The target is a DUF3343 domain-containing protein from Eubacteriales.

Target sequence: MEKFMFIAFRSREHTVKFFEEMRSRGIVGTVINTPREAEAGCGLSVRFSPRQKNAVLSILERHGFSSFIGVFEATATDGKRFVRPA

Starting nanobody, numbered sequentially along the chain: QVQLVESGGGSVQAGGSLRLSCVASGDSNILQLFGWFRQAPGKEREGVAALYRNDGKTYYADSVKGRFTVSLDNAKNTVYLQMNSLKPEDTALYYCAASLLNPEDVFDPSNYRYWGQGTQVTVSA

Modelled complex:
């Protein structure tokens, strides 16, 4: 069982900017295609470990991201993925 | 920075109604869950009503079901609590609260990052 989180934006530019803010602060993350299970449309998200949740939320609070959709939790088991809003 | 400011509190006789308002200012588009809590003197803070922004689902404490209604006006970033059929036991300081996340336990105060200053509601017998 694998568990990760991701933060989704309607704007690809905002996703890249958020990722760059994470990198500048030493927060490990990966740009991914937004999982279809989130039903958040076609776009990009930043995947990160649940351990880093508070650090990620801190970036969101300090910087205005008008295209923010939500933070999600994903669990992957046996090739199936379950996604819910975090 | 997000700020929450409550208004609409006051004194009313039992059976009366009040409408509380909570204006969210600043970068409030990041807020995902809104809650109303209350605290009477000498008692612990308790959850009253909650609303998820994304799907509009609402939750109520058993003591207020059928009497209170929570709602959100997204255009004004304002959360309302309509309180009908008020009872003396509803007397309390009422707080608006908000979260960046969508926790399952909407009445746990530790799940809320932002809090207003509170507005007093006093219900006379």
């Amino acid at each position: 069982m694998e568990k990760f989180m991701f933060i989704a934006f309607r704007s690809r530019e905002h996703t890249v900017k958020f990722f760059e803010e994470m990198r500048s602060r030493g927060i490990v993350g990966t740009v991914i295609n937004t999982p279809r299970e989130a039903e958040a449309g076609c776009g990009l998200s930043v995947r990160f470990s649940p351990r880093q949740k508070n650090a990620v939320l801190s970036i969101l609070e300090r910087h205005g991201f008008s295209s923010f959709i939500g933070v999600f939790e994903a669990t992957a088991t046996d090739g199936k993925r379950f996604v819910r809003p975090a | 920075q997000v700020q929450l400011v409550e208004s609409g509190g006051g004194s009313v006789q039992a059976g009366g109604s009040l409408r509380l308002s909570c204006v969210a200012s600043g970068d409030s588009n990041i807020l995902q869950l809104f809650g109303w809590f209350r605290q009477a003197p000498g008692k612990e803070r308790e959850g009253v009503a909650a609303l998820y922004r994304n799907d509009g689902k609402t939750y109520y404490a058993d003591s207020v079901k059928g009497r209170f209604t929570v709602s959100l006006d997204n255009a004004k970033n304002t959360v309302y609590l309509q309180m009908n059929s008020l009872k003396p036991e509803d007397t309390a300081l009422y707080y608006c609260a908000a979260s960046l996340l969508n926790p399952e336990d909407v009445f746990d105060p530790s799940n809320y990052r932002y809090w207003g200053q509170g507005t007093q509601v006093t219900v006379s017998a």

Every structure and binding outcome here comes from computation, and nothing has been measured.

## Round 1: Asp27→His

Asp27→His, in the nanobody's CDR1 loop, is predicted to boost binding greatly. Aspartate only grazes target Glu61 and Gly64, whereas histidine packs against target His63 and Gly64 and hydrogen-bonds to the backbone of Arg62. Binder Ile30 also gains contact with Gly64.

A target helix ends here, and its exposed carbonyls probably suit a hydrogen-bond donor better than a negative charge. This design becomes the reference, the best so far, on which new substitutions are made and judged.

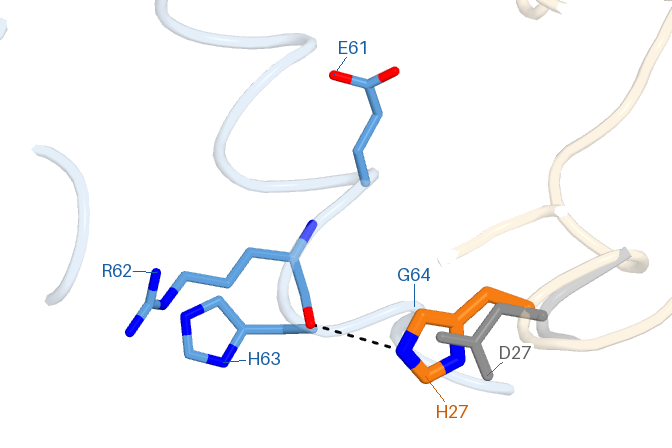
Asp27→His beside target Glu61 through Gly64, with the old side chain gray, the new one orange and target residues blue. These views use one predicted model apiece and draw its polar contacts as dashes; the text follows the consensus of the predictions, so the two can differ.

## Round 2: Asn102→Met

Asn102→Met, in CDR3, leaves predicted binding about unchanged. Both side chains rest against target Pro85, so trading a polar amide for a greasier chain seems to add little by itself. The reference keeps Asn102.

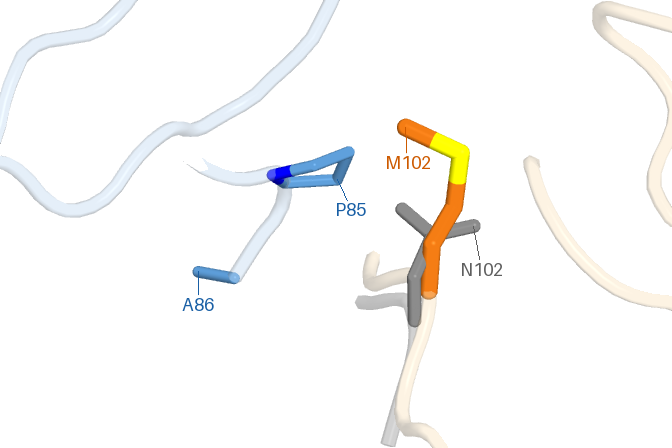
Asn102→Met near target Pro85 and Ala86.

## Round 3: Leu101→Val + Asn102→Glu

Leu101→Val + Asn102→Glu is strongly disfavored by the calculation. In the reference, binder Leu101 sits against a hydrophobic patch of target Leu57, Val71 and Ala86. The variant yields no reliable binding geometry and is dropped. Valine may be too short for the patch, or glutamate unwelcome beside target Pro85.

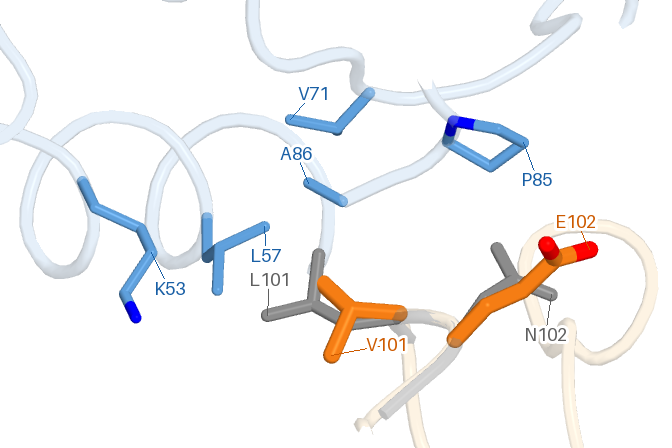
Leu101→Val + Asn102→Glu laid onto the reference pose, near target Leu57, Val71, Pro85 and Ala86.

## Round 4: Tyr114→Ser

Tyr114→Ser is expected to reduce affinity sharply. This CDR3 tyrosine both packs against target Glu61 and hydrogen-bonds to it, and with serine the model cannot place the nanobody confidently. Serine keeps a hydroxyl but presumably lacks the reach and surface of the ring, so tyrosine stays.

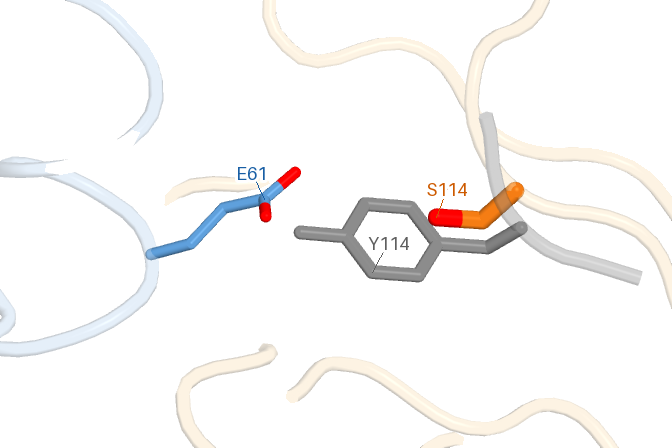
Tyr114→Ser beside target Glu61.

## Round 5: Leu101→Phe + Asn102→Lys

With Leu101→Phe + Asn102→Lys, the nanobody is far less likely to bind, by the model. No convincing complex emerges, and the reference stands. Phenylalanine could crowd the space between target Leu57, Val71 and Ala86, although the new charge near target Pro85 could also be responsible.

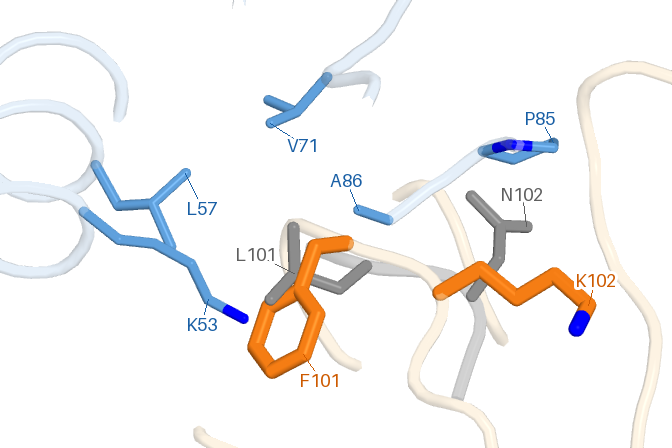
Leu101→Phe + Asn102→Lys near target Leu57, Val71, Pro85 and Ala86.

## Round 6: His27→Asp + Gln32→Arg

His27→Asp + Gln32→Arg, both in CDR1, is computed to be highly unfavorable. Arg32 keeps glutamine's packing against target Phe68 and adds a hydrogen bond to the Ile69 backbone, while binder Asn29 gains one to the backbone of target Ser66.

Asp27 bonds to the backbone of target Gly64 but gives up histidine's contacts with Arg62 and His63, and binder Ile30 loses Gly64. Given round 1, removing histidine is the likelier cause. The pair is discarded.

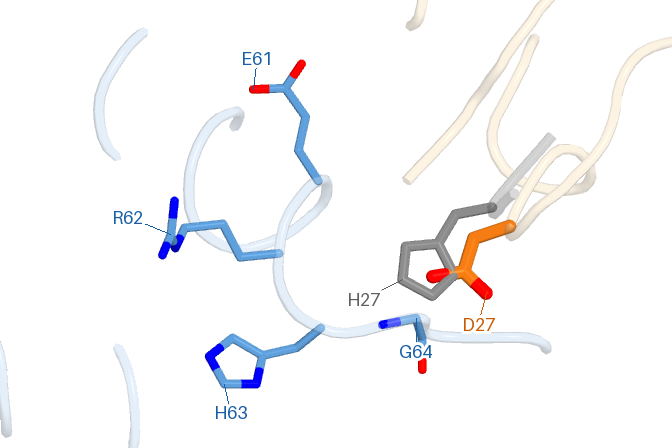
His27→Asp beside target Glu61 through Gly64.

## Round 7: Gln32→Arg + Asn102→Met

Gln32→Arg + Asn102→Met is expected to enhance affinity. Where glutamine packs only against target Phe68, arginine also lies along Ile69 and bonds to its backbone. Met102 keeps the contact with target Pro85. Binder Asn29 and Asn54 gain hydrogen bonds to the target backbone at Gly64 and Ile69, respectively.

Since methionine alone makes little difference, arginine's reach to the target strand probably drives the gain, though the two may cooperate. Both join His27 in the new reference.

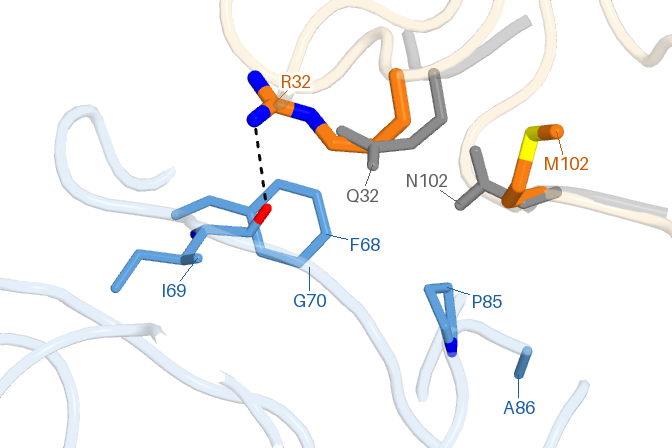
Gln32→Arg + Asn102→Met near target Phe68, Ile69 and Pro85.

## Round 8: Leu100→Phe + Leu101→Ser

Leu100→Phe + Leu101→Ser, in CDR3, is predicted to diminish binding greatly. Phe100 adds target Leu60 to leucine's contacts with Leu57 and Glu61, but the small, polar Ser101 hardly reaches the hydrophobic patch. Binder His27 loses its bond to target Arg62, and binder Ile30 its contact with Glu61.

New packing and a backbone hydrogen bond between binder Met102 and target Ala86 apparently cannot compensate. Both leucines stay.

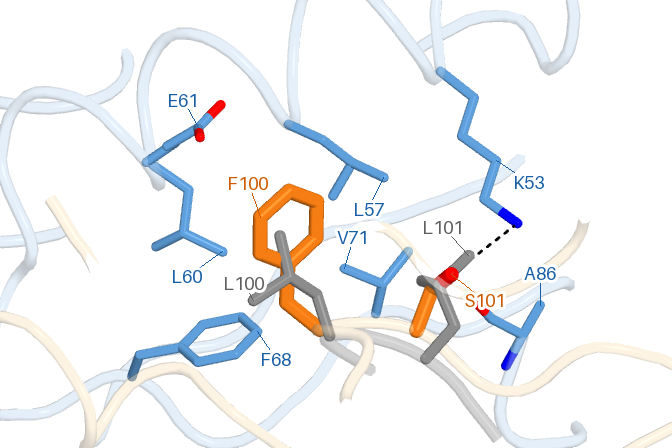
Leu100→Phe + Leu101→Ser near target Leu57, Leu60, Glu61, Val71 and Ala86.

## Round 9: His27→Asp + Leu100→Ile

His27→Asp + Leu100→Ile is heavily disfavored by the calculation and is not kept. Isoleucine preserves leucine's contacts and adds target Leu60, but aspartate merely brushes the helix end. Binder Asn29 and Ile30 both lose their hold on target Gly64. That pattern points toward position 27 without clearing isoleucine.

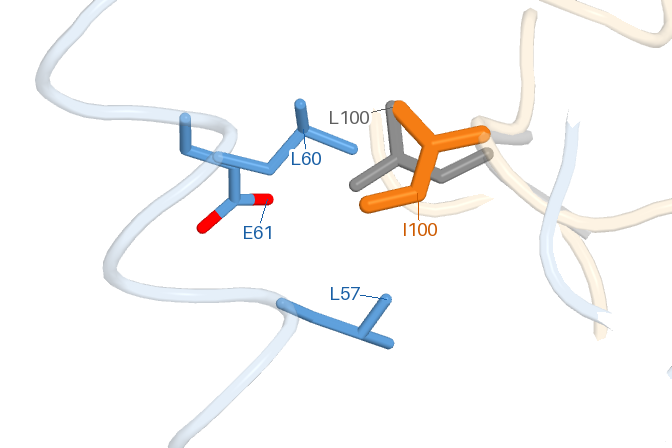
Leu100→Ile beside target Leu57, Leu60 and Glu61.

## Round 10: Asn29→Arg + Tyr52→Ile

Asn29→Arg + Tyr52→Ile is computed to be unfavorable. Asparagine hydrogen-bonds to the target backbone at Gly64 and Phe65, while the longer arginine only skims Ser66. In CDR2, isoleucine fails to maintain tyrosine's packing against target Pro85. Either loss could matter, and neither substitution is kept.

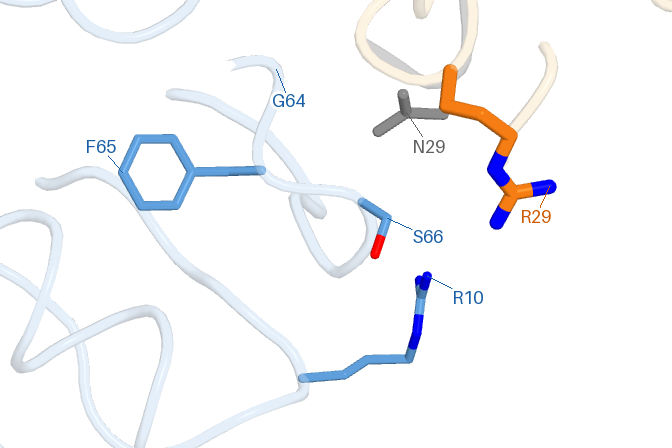
Asn29→Arg near target Arg10, Gly64, Phe65 and Ser66.

## Round 11: Arg32→Glu + Leu101→Met

Arg32→Glu + Leu101→Met makes binding much less likely, by the model, and is set aside. There is no dependable structure to inspect. Glutamate's side chain cannot donate arginine's hydrogen bond to target Ile69, and flexible methionine may fit the hydrophobic patch less snugly than leucine, but their effects cannot be separated.

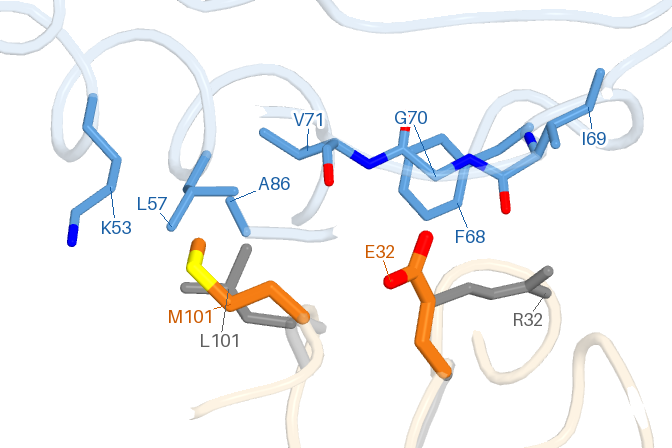
Arg32→Glu + Leu101→Met laid onto the reference pose, near target Leu57, Phe68, Ile69 and Val71.

## Round 12: His27→Asp + Leu100→Ala

After His27→Asp + Leu100→Ala, expected affinity falls steeply. Aspartate retains only a faint contact with target Gly64, and alanine loses leucine's packing against target Leu57 and Glu61. The nanobody shifts, with its Asn29 and Ile30 losing Gly64 and its Asn54 losing the bond to target Ile69. Weakening two loops seems to loosen their neighbors too, and the reference stands.

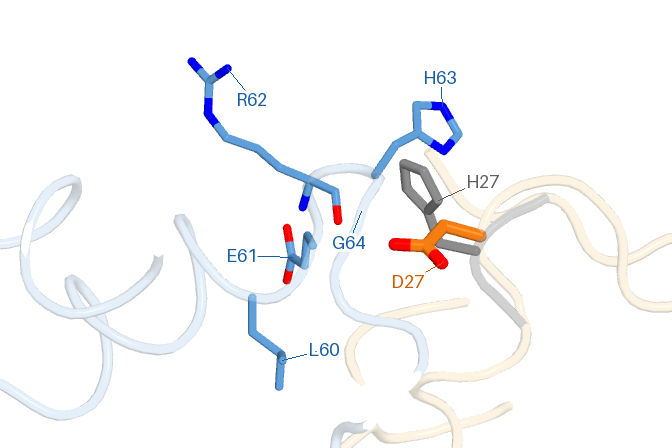
His27→Asp near target Leu60 through Gly64.

## Round 13: Ile30→Phe + Leu100→Ala

Ile30→Phe + Leu100→Ala is predicted to diminish binding by a wide margin. Phe30 keeps isoleucine's contacts with target Leu60, Glu61 and Phe68 but loses Gly64, and Ala100 scarcely reaches the helix. The hydrogen bonds from binder Asn29 and Arg32 to the target backbone disappear. The ring may displace CDR1, or alanine may leave a gap, and the pair is dropped.

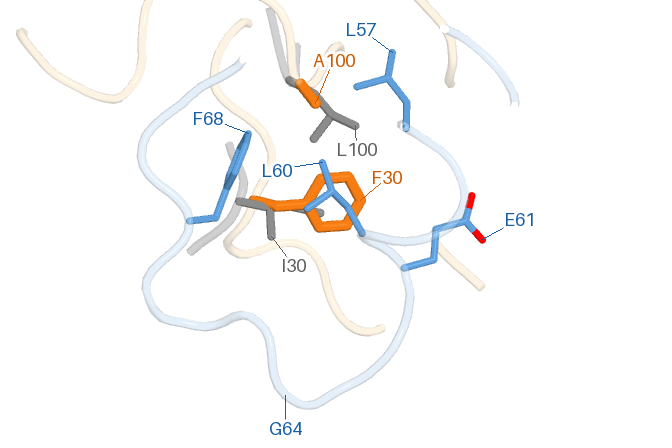
Ile30→Phe + Leu100→Ala near target Leu57, Leu60, Glu61, Gly64 and Phe68.

## Round 14: Arg32→Asn + Arg113→Ser

Arg32→Asn + Arg113→Ser is computed to be very unfavorable, and the model finds no trustworthy placement. Serine cannot reproduce the salt bridge from Arg113, in CDR3, to target Glu61. Asparagine may also be too short to reach target Ile69. Which matters more is unresolved, and both arginines stay.

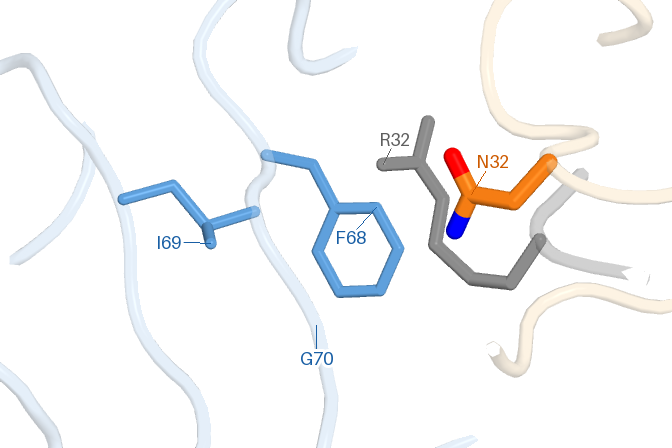
Arg32→Asn beside target Phe68, Ile69 and Gly70.

## Round 15: Tyr52→Asn

Tyr52→Asn is expected to reduce affinity. Tyrosine lies against target Pro85, whereas asparagine makes no lasting contact. Aromatic rings often stack well on proline, and this lone substitution suggests that the packing is useful. The reference keeps tyrosine.

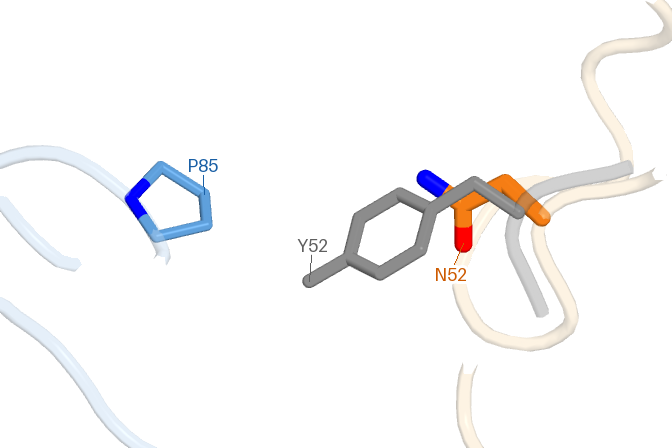
Tyr52→Asn near target Pro85.

## Round 16: Tyr52→Arg + Leu100→Phe

Tyr52→Arg + Leu100→Phe is strongly disfavored by the calculation and is not carried forward. Arginine loses the contact with target Pro85. Phe100 again adds target Leu60 while binder Ile30 loses target Glu61, as in round 8. The larger ring may crowd its neighbor, though its share of the penalty is unknown.

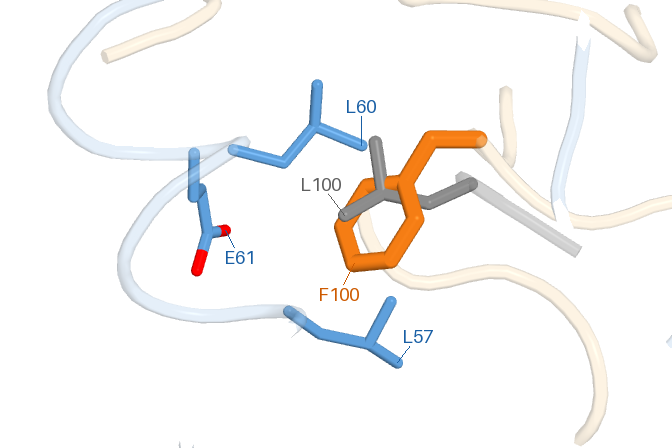
Leu100→Phe beside target Leu57, Leu60 and Glu61.

## Round 17: Leu101→Pro + Glu104→Tyr

With Leu101→Pro + Glu104→Tyr, predicted binding drops sharply, and no credible complex forms. Binder Glu104 only grazes target Arg84, so it has little contact to lose. Proline would remove leucine's reach into the hydrophobic patch and constrain CDR3, making it the more plausible cause, although tyrosine's bulk may contribute. Neither is kept.

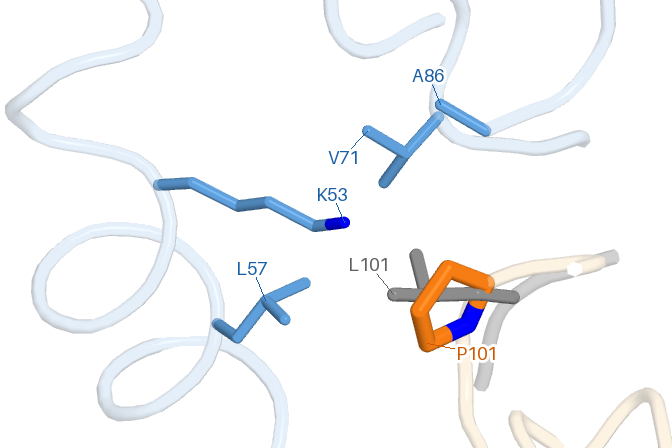
Leu101→Pro near target Lys53, Leu57, Val71 and Ala86.

## What this target wants

The best design is the round 7 reference, Asp27→His + Gln32→Arg + Asn102→Met, which is predicted to bind far better than the starting nanobody.

Final sequence: QVQLVESGGGSVQAGGSLRLSCVASGHSNILRLFGWFRQAPGKEREGVAALYRNDGKTYYADSVKGRFTVSLDNAKNTVYLQMNSLKPEDTALYYCAASLLMPEDVFDPSNYRYWGQGTQVTVSA

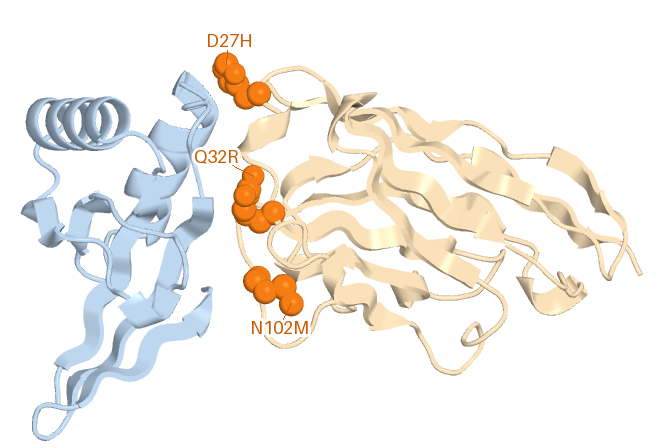
The final complex, with the target pale blue, the binder pale orange and side chains that differ from the start as orange spheres.

The predictions favor hydrogen bonds to the target's exposed backbone from Arg62 to Ile69. On the binder, His27 meets the helix end, Asn29 the following loop, and Arg32 and Asn54 the strand. Histidine at 27 has the clearest support, and every variant restoring aspartate fares much worse in the model.

They also favor medium-sized aliphatic side chains at binder positions 30, 100 and 101, covering target Leu57, Leu60, Phe68 and Val71. Smaller, polar or aromatic replacements look risky, though all were tried alongside another substitution, and extra contacts alone do not ensure a predicted gain.

Finally, the model favors keeping binder Tyr114 and the positive Arg113 against target Glu61, and binder Tyr52 against target Pro85. Swapping either tyrosine for a small polar residue is enough to reduce expected affinity, whereas binder position 102 accepts asparagine or methionine about equally.